# Substitutions in a nanobody against a DUF4318 protein

The target was a DUF4318 domain-containing protein from unclassified Bacillota, possibly a single domain of it: MLKEFKELFSKLTTGVITIELDERYDDKTDLTNAVALYLTEEGSQCEVIDKDTIVVDGFHYTVNEKIIYSRIPFQQVVLRKIKE

The starting binder was a 125-residue nanobody: QVQLVESGGGVVQPGRSLRLSCAASGSGGILLSMGWYRQAPGKQRELVASIRIRGGGTNYADSVKGRFTISRDNSKNTMYLQMNSLKPEDTAVYYCYAGYMTILGPNVIRLRRYWGQGTQVTVSS

The predicted pose of the binder on its target:
Amino acid sequence: MLKEFKELFSKLTTGVITIELDERYDDKTDLTNAVALYLTEEGSQCEVIDKDTIVVDGFHYTVNEKIIYSRIPFQQVVLRKIKE
Amino acid sequence: QVQLVESGGGVVQPGRSLRLSCAASGSGGILLSMGWYRQAPGKQRELVASIRIRGGGTNYADSVKGRFTISRDNSKNTMYLQMNSLKPEDTAVYYCYAGYMTILGPNVIRLRRYWGQGTQVTVSS
């Protein structure tokens, strides 16, 4: 029924997802907070644990900026699921 | 490209109501959410209300709960913000937004937000 959102949730629950954002955040805490806000706006339940860690729909993820050496104005961030 | 057209702002007395509208047109991927931010002079932009396209779930800033209602008309791709019991502290430029997702690869997505130009709401005697 919720095919588009189910596909998003499936990618987040499969361990690793890369998200291309529409802004660039220099501070790590600001980046992590922005990621949580974007995912909340898109329908996920999110909680920020610290500058490097969020909870998305009950699963813990590390948040890391992906370094891009091109002239694009967009930032990419990698979420990796933490096994407990 | 996505264009957002806002309407419904204006000058009203305290205690009165306004209804903002935001119509989205164009194509930007899979539409996930729509909502309203506001910015008063000298303050940071703050989320006022949002609605998720799937399931219709809503979120409100504490300062507007019980007074503001966000809704969407699926047939018109239009979002509304009903603002009741307006207060001087609600004075701000109100911006609608729409959040889209595009799948770029097996584990890669793009999130983009599109913004309207903003509409002034002034609550004053």

The site combined a target strand, Val16 to Glu20, with helical residues including Tyr38, Glu41 and Glu42. The binder's CDR3 paired with the strand, while CDR1 lay against target Phe5 and Glu42. Numbering runs sequentially along each chain, without an antibody scheme.

All structures and binding outcomes here were computed, and none was measured. Each design was compared with the parent sequence, the best one up to that point.

## Design 1: I30L + L111P

Binder Ile30 had no steady contact, while Leu111 packed against target Ile19 and Tyr38 and paired with the Glu20 backbone. The substitutions were predicted to diminish binding. Leu30 reached target Glu4 and Pro111 kept the packing, but the backbone bond disappeared. Proline has no amide hydrogen to donate, a likely handicap here.

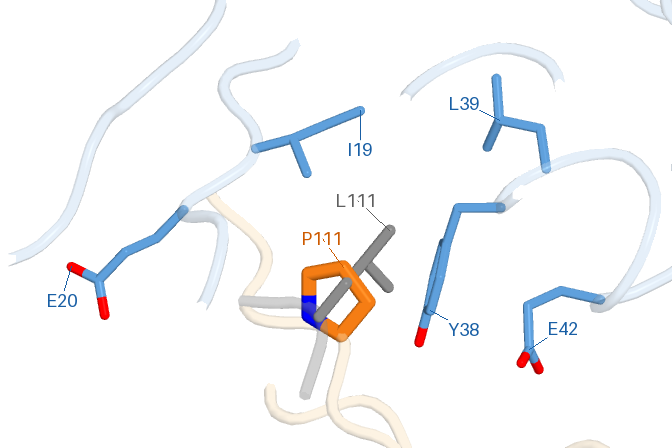
L111P near target Ile19, Glu20 and Tyr38, with the old side chain gray, the new one orange and target residues blue. Only one of the repeated predictions is pictured each time, with dashes for its possible hydrogen bonds; the description keeps to bonds found in a majority of the models.

## Design 2: L32N + R54K + P106V

Binder Leu32 rested on target Phe5 and Glu42, Arg54 touched target Leu2, and Pro106 had no lasting contact. Predicted binding was essentially unchanged. Asn32 hydrogen-bonded to Glu42 but left Phe5, and neither Lys54 nor Val106 engaged the target. The polar gain may have offset the lost packing.

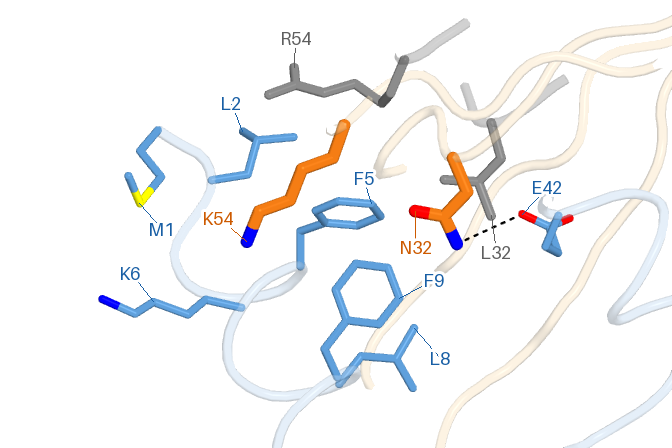
R54K and L32N near target Leu2, Phe5 and Glu42.

## Design 3: L32N + N107H

The substitution of binder Leu32, on target Phe5 and Glu42, was now paired with one at Asn107, which bonded to the target Thr18 backbone. Again, predicted binding held level. Asn32 kept its packing and added a hydrogen bond to Glu42. His107 preserved the backbone bond, which needs no particular side chain.

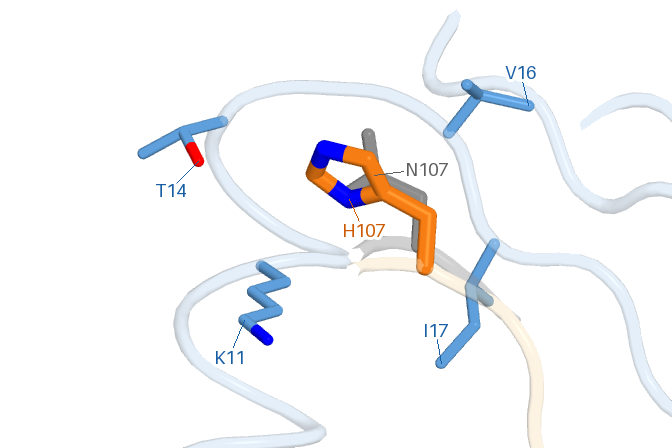
N107H beside target Thr14, Val16 and Ile17.

## Design 4: L32Y + S33H

Binder Leu32 covered target Phe5 and Glu42, and Ser33 only grazed Glu41 and Glu42. Larger side chains made little difference to predicted binding. Both rings packed against target Glu41, but binder Tyr37 lost its hydrogen bond to that residue, perhaps cancelling the benefit.

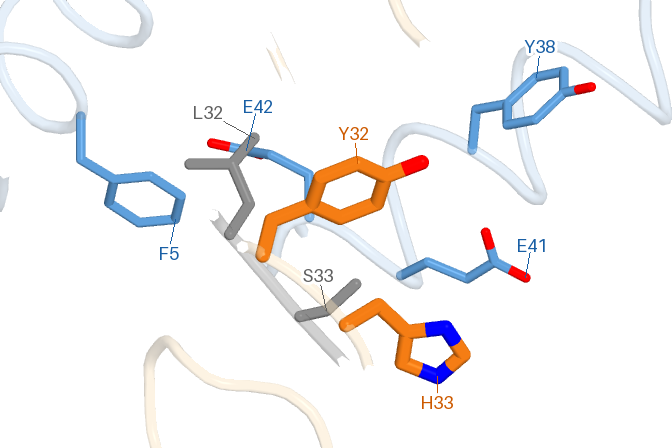
L32Y and S33H near target Phe5, Glu41 and Glu42.

## Design 5: L32N + I109P

Alongside binder Leu32, this design replaced Ile109, which packed against target Ile17 and Ile19 and paired with the backbone of Thr18 and Glu20. The pair was predicted to boost binding and became the parent sequence.

The pose shifted. Asn32 hydrogen-bonded to the side chain and backbone of target Glu42. Pro109 packed against target Phe9 and Ile17, keeping the Thr18 bond but not the Glu20 bond. Since L32N had appeared in two neutral designs, the proline or the combination probably mattered.

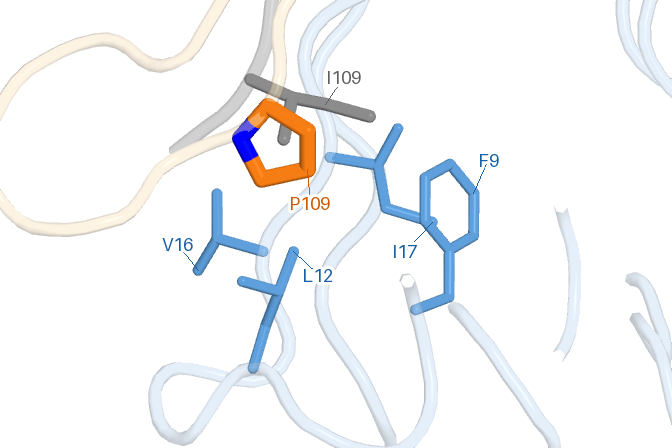
I109P near target Phe9 and Ile17, with the old binder laid onto the new pose.

## Design 6: N32G + S33D

Binder Asn32 and Ser33 both hydrogen-bonded to target Glu42, and Asn32 also touched Phe5. Replacing them was predicted to diminish binding sharply, and no reliable pose emerged. Glycine has no side chain to donate a hydrogen bond, and aspartate would plausibly repel the glutamate.

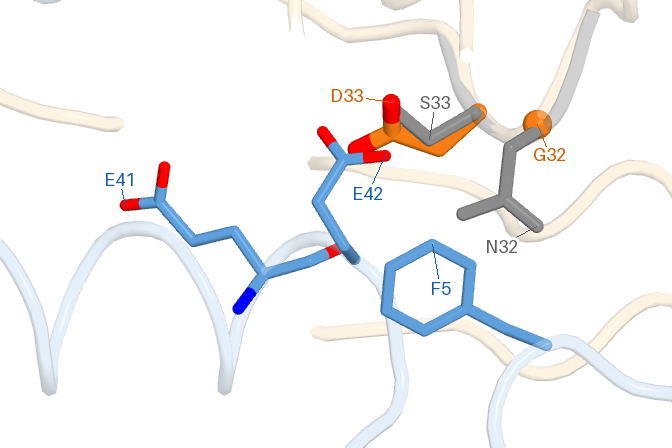
N32G and S33D near target Phe5, Glu41 and Glu42, laid onto the earlier design's pose.

## Design 7: V108T + R112S

Binder Val108 leaned on target Val16, while Arg112 formed a salt bridge with Glu20 and a backbone hydrogen bond to Tyr38. Predicted binding fell steeply, in a different pose. Thr108 made no steady contact. Ser112 still hydrogen-bonded to Glu20, but a hydroxyl may be a poor replacement for a positive charge on this acidic surface.

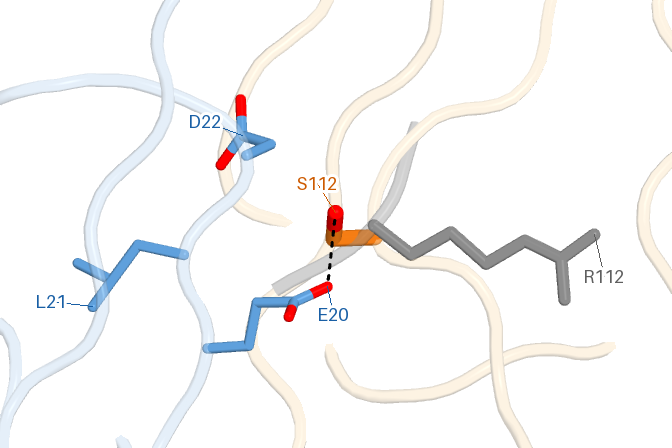
R112S near target Glu20 and Asp22, with the old binder laid onto the new pose.

## Design 8: R112Y + R113S

Binder Arg112 paired with target Glu20, and Arg113 lay on Tyr38 while forming salt bridges with Glu41 and Glu42. This design was predicted to diminish binding greatly and had no trustworthy pose. Losing the charges that complemented the glutamates was the likely cause, though the two substitutions could not be separated.

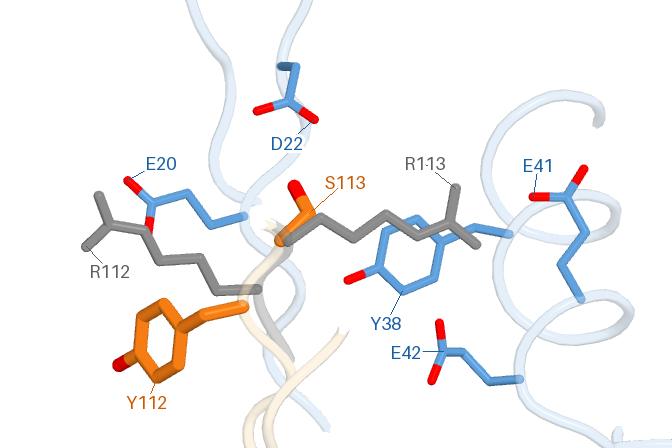
R113S and R112Y near target Glu20, Tyr38, Glu41 and Glu42, laid onto the earlier design's pose.

## Design 9: I30V + Y97H

Binder Ile30 had no persistent contact, and Tyr97 only brushed target Glu41 and Glu42. The substitutions were predicted to diminish binding. Neither new residue engaged the target; elsewhere, binder Met101 gained target Phe5 and Val108 left target Val16. These small changes did not clearly explain the result.

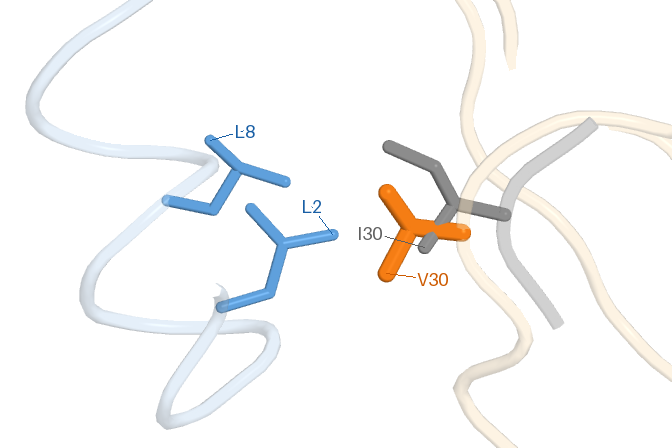
I30V near target Leu2 and Leu8.

## Design 10: P109V + R110Y

Binder Pro109 packed against target Phe9 and Ile17 and paired with the Thr18 backbone, while Arg110 rested on Thr18. The design was predicted to boost binding, and both substitutions entered the parent sequence.

Val109 packed against target Thr14 and paired with the backbone of Val16 and Thr18, and binder Asn107 also bonded to Val16. Tyr110 lay over target Thr18 and Glu20, hydrogen-bonding to Glu20 and Gln76. Valine suits strands and restores the amide hydrogen, so longer pairing and the tyrosine's contacts may both have helped.

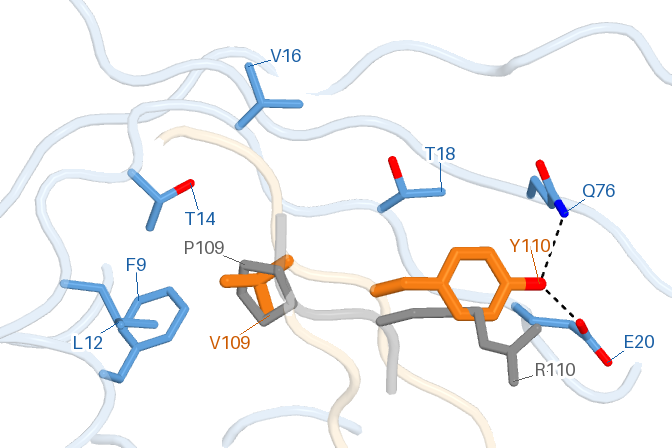
P109V and R110Y near target Thr14, Val16, Thr18, Glu20 and Gln76.

## Design 11: R54Y + Y110R

Binder Arg54 touched target Leu2 and Lys3, and Tyr110 engaged Thr18, Glu20 and Gln76. A large drop in binding was predicted, with a shifted pose. Tyr54 packed against target Met1, Leu2 and Phe5. Arg110 formed a salt bridge with Glu20 but lost Thr18 and Gln76, suggesting that charge could not replace the tyrosine's fit. Binder Asn32 also lost its bond to the Glu42 backbone.

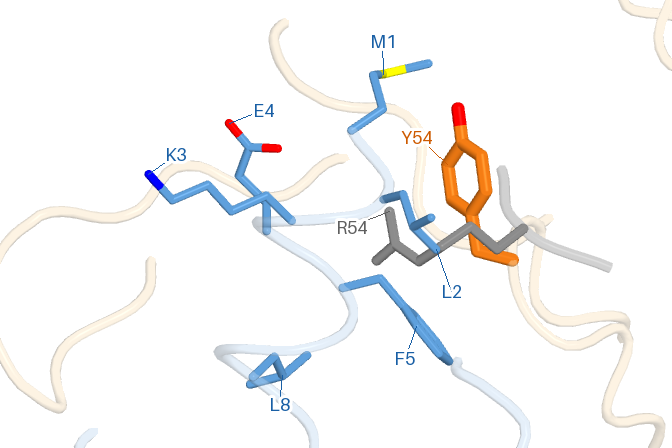
R54Y near target Met1, Leu2 and Phe5.

## Design 12: G55I + L111F

Binder Gly55 bonded to the target Lys3 backbone, and Leu111 sat among target Phe5, Ile17, Ile19 and Tyr38. Enlarging both was predicted to diminish binding. Ile55 lost the backbone bond and touched target Gly43. Phe111 kept its strand pairing and reached target Leu39 and Glu42, but left Phe5. Extra bulk at either position may have displaced neighbours, as binder Arg52 came off Glu42.

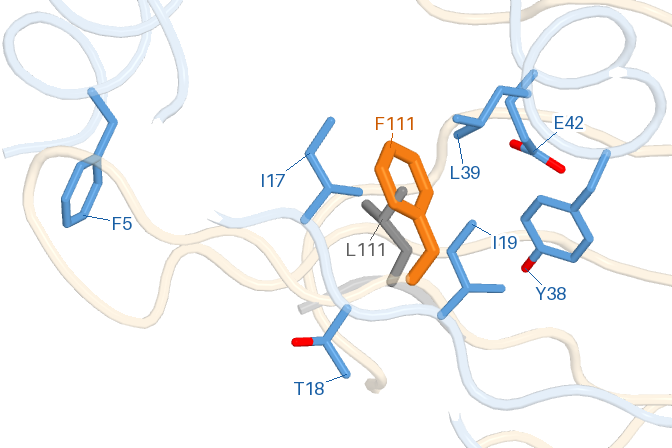
L111F among target Ile17, Ile19, Tyr38, Leu39 and Glu42.

## Design 13: S33H + M101V + P106T

Binder Ser33 hydrogen-bonded to target Glu42, Met101 touched Leu8, and Pro106 had no steady partner. Together the substitutions were predicted to diminish binding. His33 kept the hydrogen bond, Val101 moved to target Phe5, and Thr106 grazed Leu12 and Thr13. Binder Arg52 lost its contacts with target Glu41 and Glu42, but no single cause stood out.

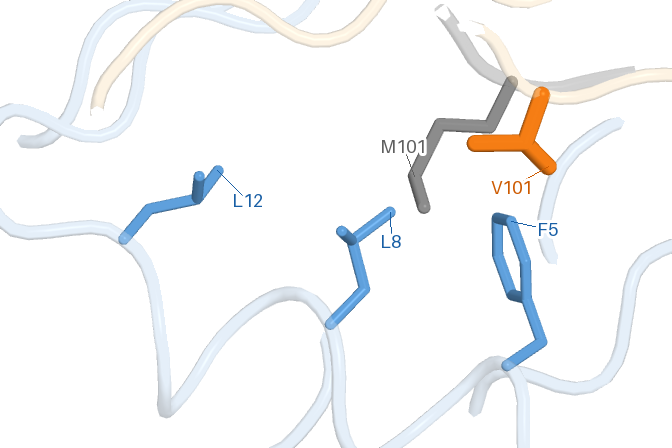
M101V near target Phe5, Leu8 and Leu12.

## Design 14: N32D + L111K

Binder Asn32 hydrogen-bonded to target Glu42 and touched Phe5, while Leu111 filled the hydrophobic patch around Ile17, Ile19 and Tyr38. Introducing charges was predicted to diminish binding. Asp32 placed a like charge beside Glu42. Lys111 formed a salt bridge with that glutamate but lost Phe5 and Tyr38. Repulsion and the cost of a charge among hydrophobic residues could each have contributed.

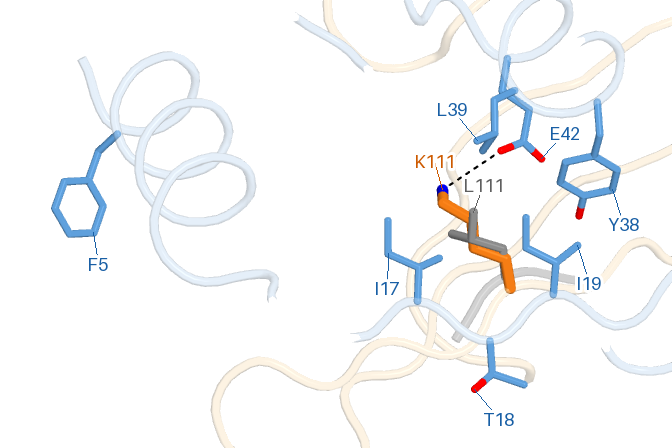
L111K near target Ile17, Ile19, Tyr38 and Glu42.

## Design 15: L31I + R52L + V108S

Binder Leu31 had no steady contact, Arg52 bonded to the target Glu41 backbone and packed against Glu42 and Gly43, and Val108 touched Val16. This combination was predicted to boost binding and became the parent sequence.

Leu52 kept the packing without the hydrogen bond, Ser108 only skimmed target Thr14 and Val16, and Ile31 stayed out of contact. The contacts did not explain the gain, and no substitution could be credited alone.

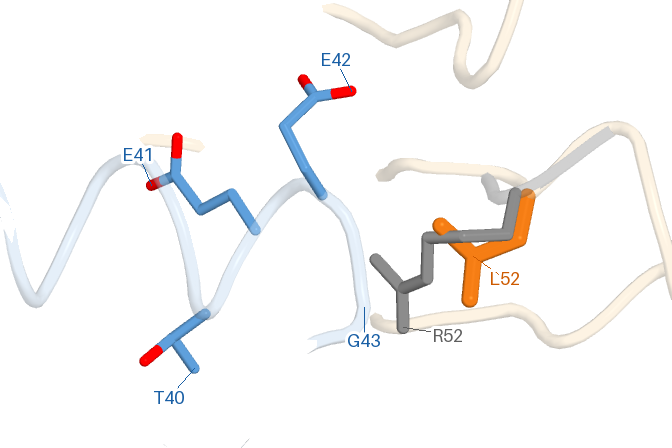
R52L beside target Glu41, Glu42 and Gly43.

## Design 16: S33N + R113Y

Binder Ser33 hydrogen-bonded to target Glu42, and Arg113 bridged Glu41 and Glu42 while lying on Tyr38. Predicted binding dropped sharply, and no dependable pose was found. Tyrosine can pack but cannot form salt bridges, which made position 113 the likelier cause.

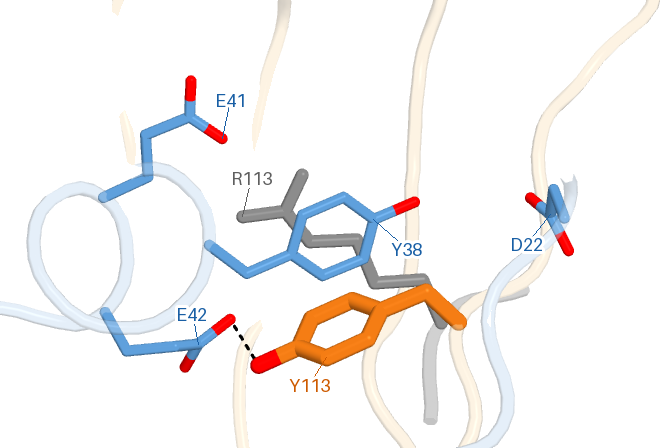
R113Y near target Tyr38, Glu41 and Glu42.

## Design 17: S33D + R113G

Binder Ser33 and Arg113, both partners of target Glu42, were replaced again. These substitutions were also predicted to diminish binding severely. Asp33 sat close to the like-charged Glu42, and Gly113 made only a backbone hydrogen bond to target Tyr38. Removing a positive charge while adding a negative one probably compounded the damage.

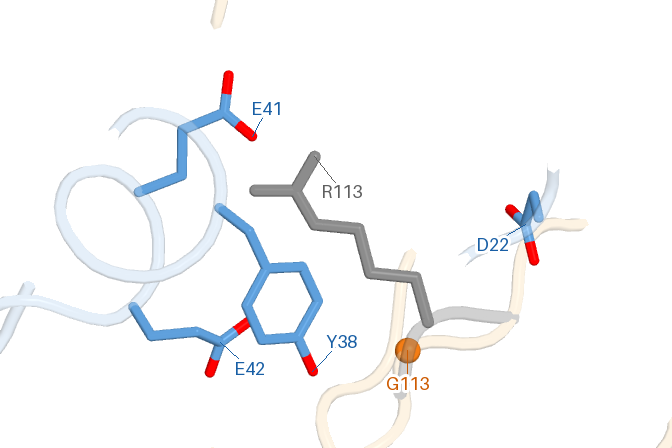
R113G near target Tyr38, Glu41 and Glu42.

## Design 18: N32I + Y110R

Binder Asn32 hydrogen-bonded to target Glu42, and Tyr110 to Glu20 and Gln76. The predicted loss of binding was large, with no credible pose. Isoleucine's side chain cannot hydrogen-bond, but Y110R had also accompanied the steep fall in design 11, which pointed toward the missing tyrosine.

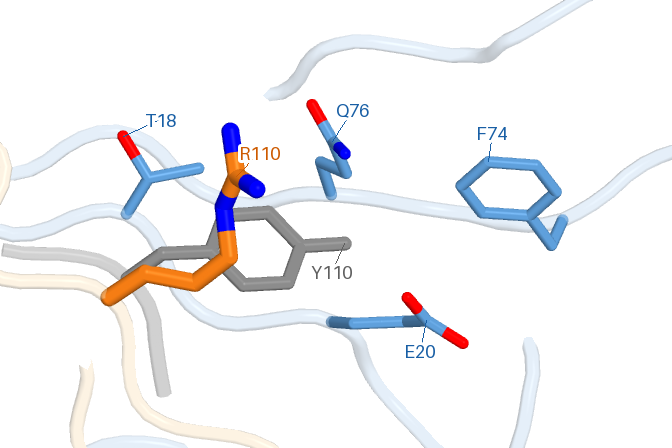
Y110R near target Thr18, Glu20 and Gln76, laid onto the earlier design's pose.

## Design 19: N32R + R54Y

Binder Asn32 held target Glu42 through hydrogen bonds, while Arg54 made only glancing contact with Glu4. Predicted binding stayed about the same, so the parent sequence was kept. Arg32 formed a salt bridge with Glu42, bonded to the target Phe9 backbone and touched Leu12, and Tyr54 packed against Phe9. Tolerance of R54Y here further implicated Y110R in design 11.

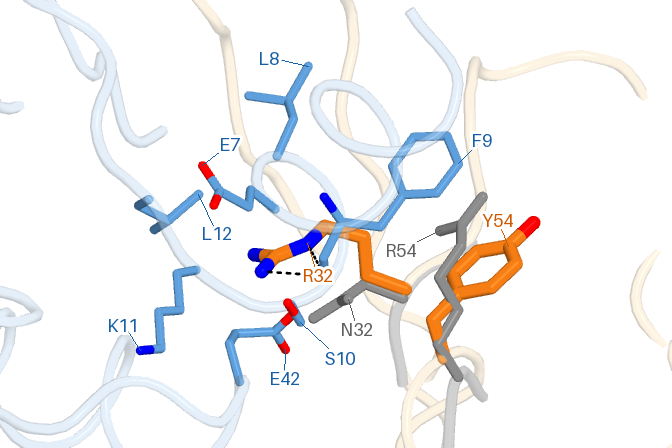
N32R and R54Y near target Phe9, Leu12 and Glu42.

## The final sequence

Design 15 was the best overall, carrying L31I + L32N + R52L + V108S + I109V + R110Y relative to the start. It was predicted to bind far better than the starting nanobody, with a confidently modelled interface.

Its sequence was: QVQLVESGGGVVQPGRSLRLSCAASGSGGIINSMGWYRQAPGKQRELVASILIRGGGTNYADSVKGRFTISRDNSKNTMYLQMNSLKPEDTAVYYCYAGYMTILGPNSVYLRRYWGQGTQVTVSS

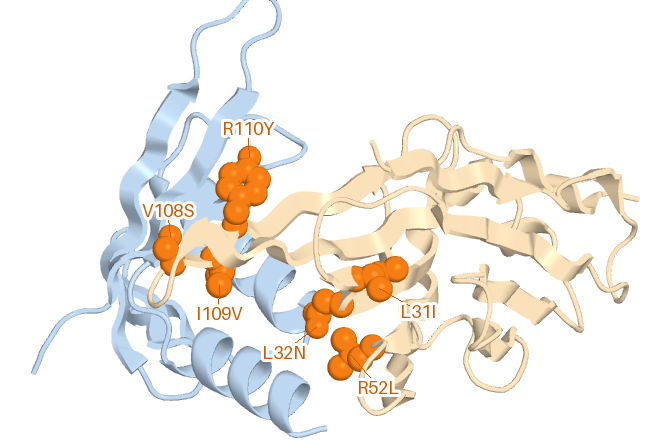
The final complex, with the target pale blue, the binder pale orange and side chains that differ from the start as orange spheres.

## What the target wants from a binder

The predictions favored a CDR3 that paired with the target backbone from Gly15 to Glu20 through binder Asn107, Val109 and Leu111. Valine at 109 packed against target Thr14 and Ile17, and tyrosine at 110 covered Thr18 and hydrogen-bonded to Glu20 and Gln76. Leucine suited position 111, against target Ile17, Ile19 and Tyr38; designs with proline, phenylalanine or lysine there all fared worse.

They also favored arginine at binder 112 for target Glu20 and at 113 for Glu41 and Glu42. Hydrogen-bond donors at binder 32 and 33 served Glu42, although 32 tolerated several side chains, including arginine. Binder Leu52 packed against target Glu42 and Gly43, while framework Tyr37 and Leu47 met Glu41 and Trp115 met Asp22.

The predictions argued against acidic residues at binder 32 or 33, removing Arg112 or Arg113, and returning Tyr110 to arginine. Every design combined substitutions, so these preferences remained inferences, firmest where different combinations agreed.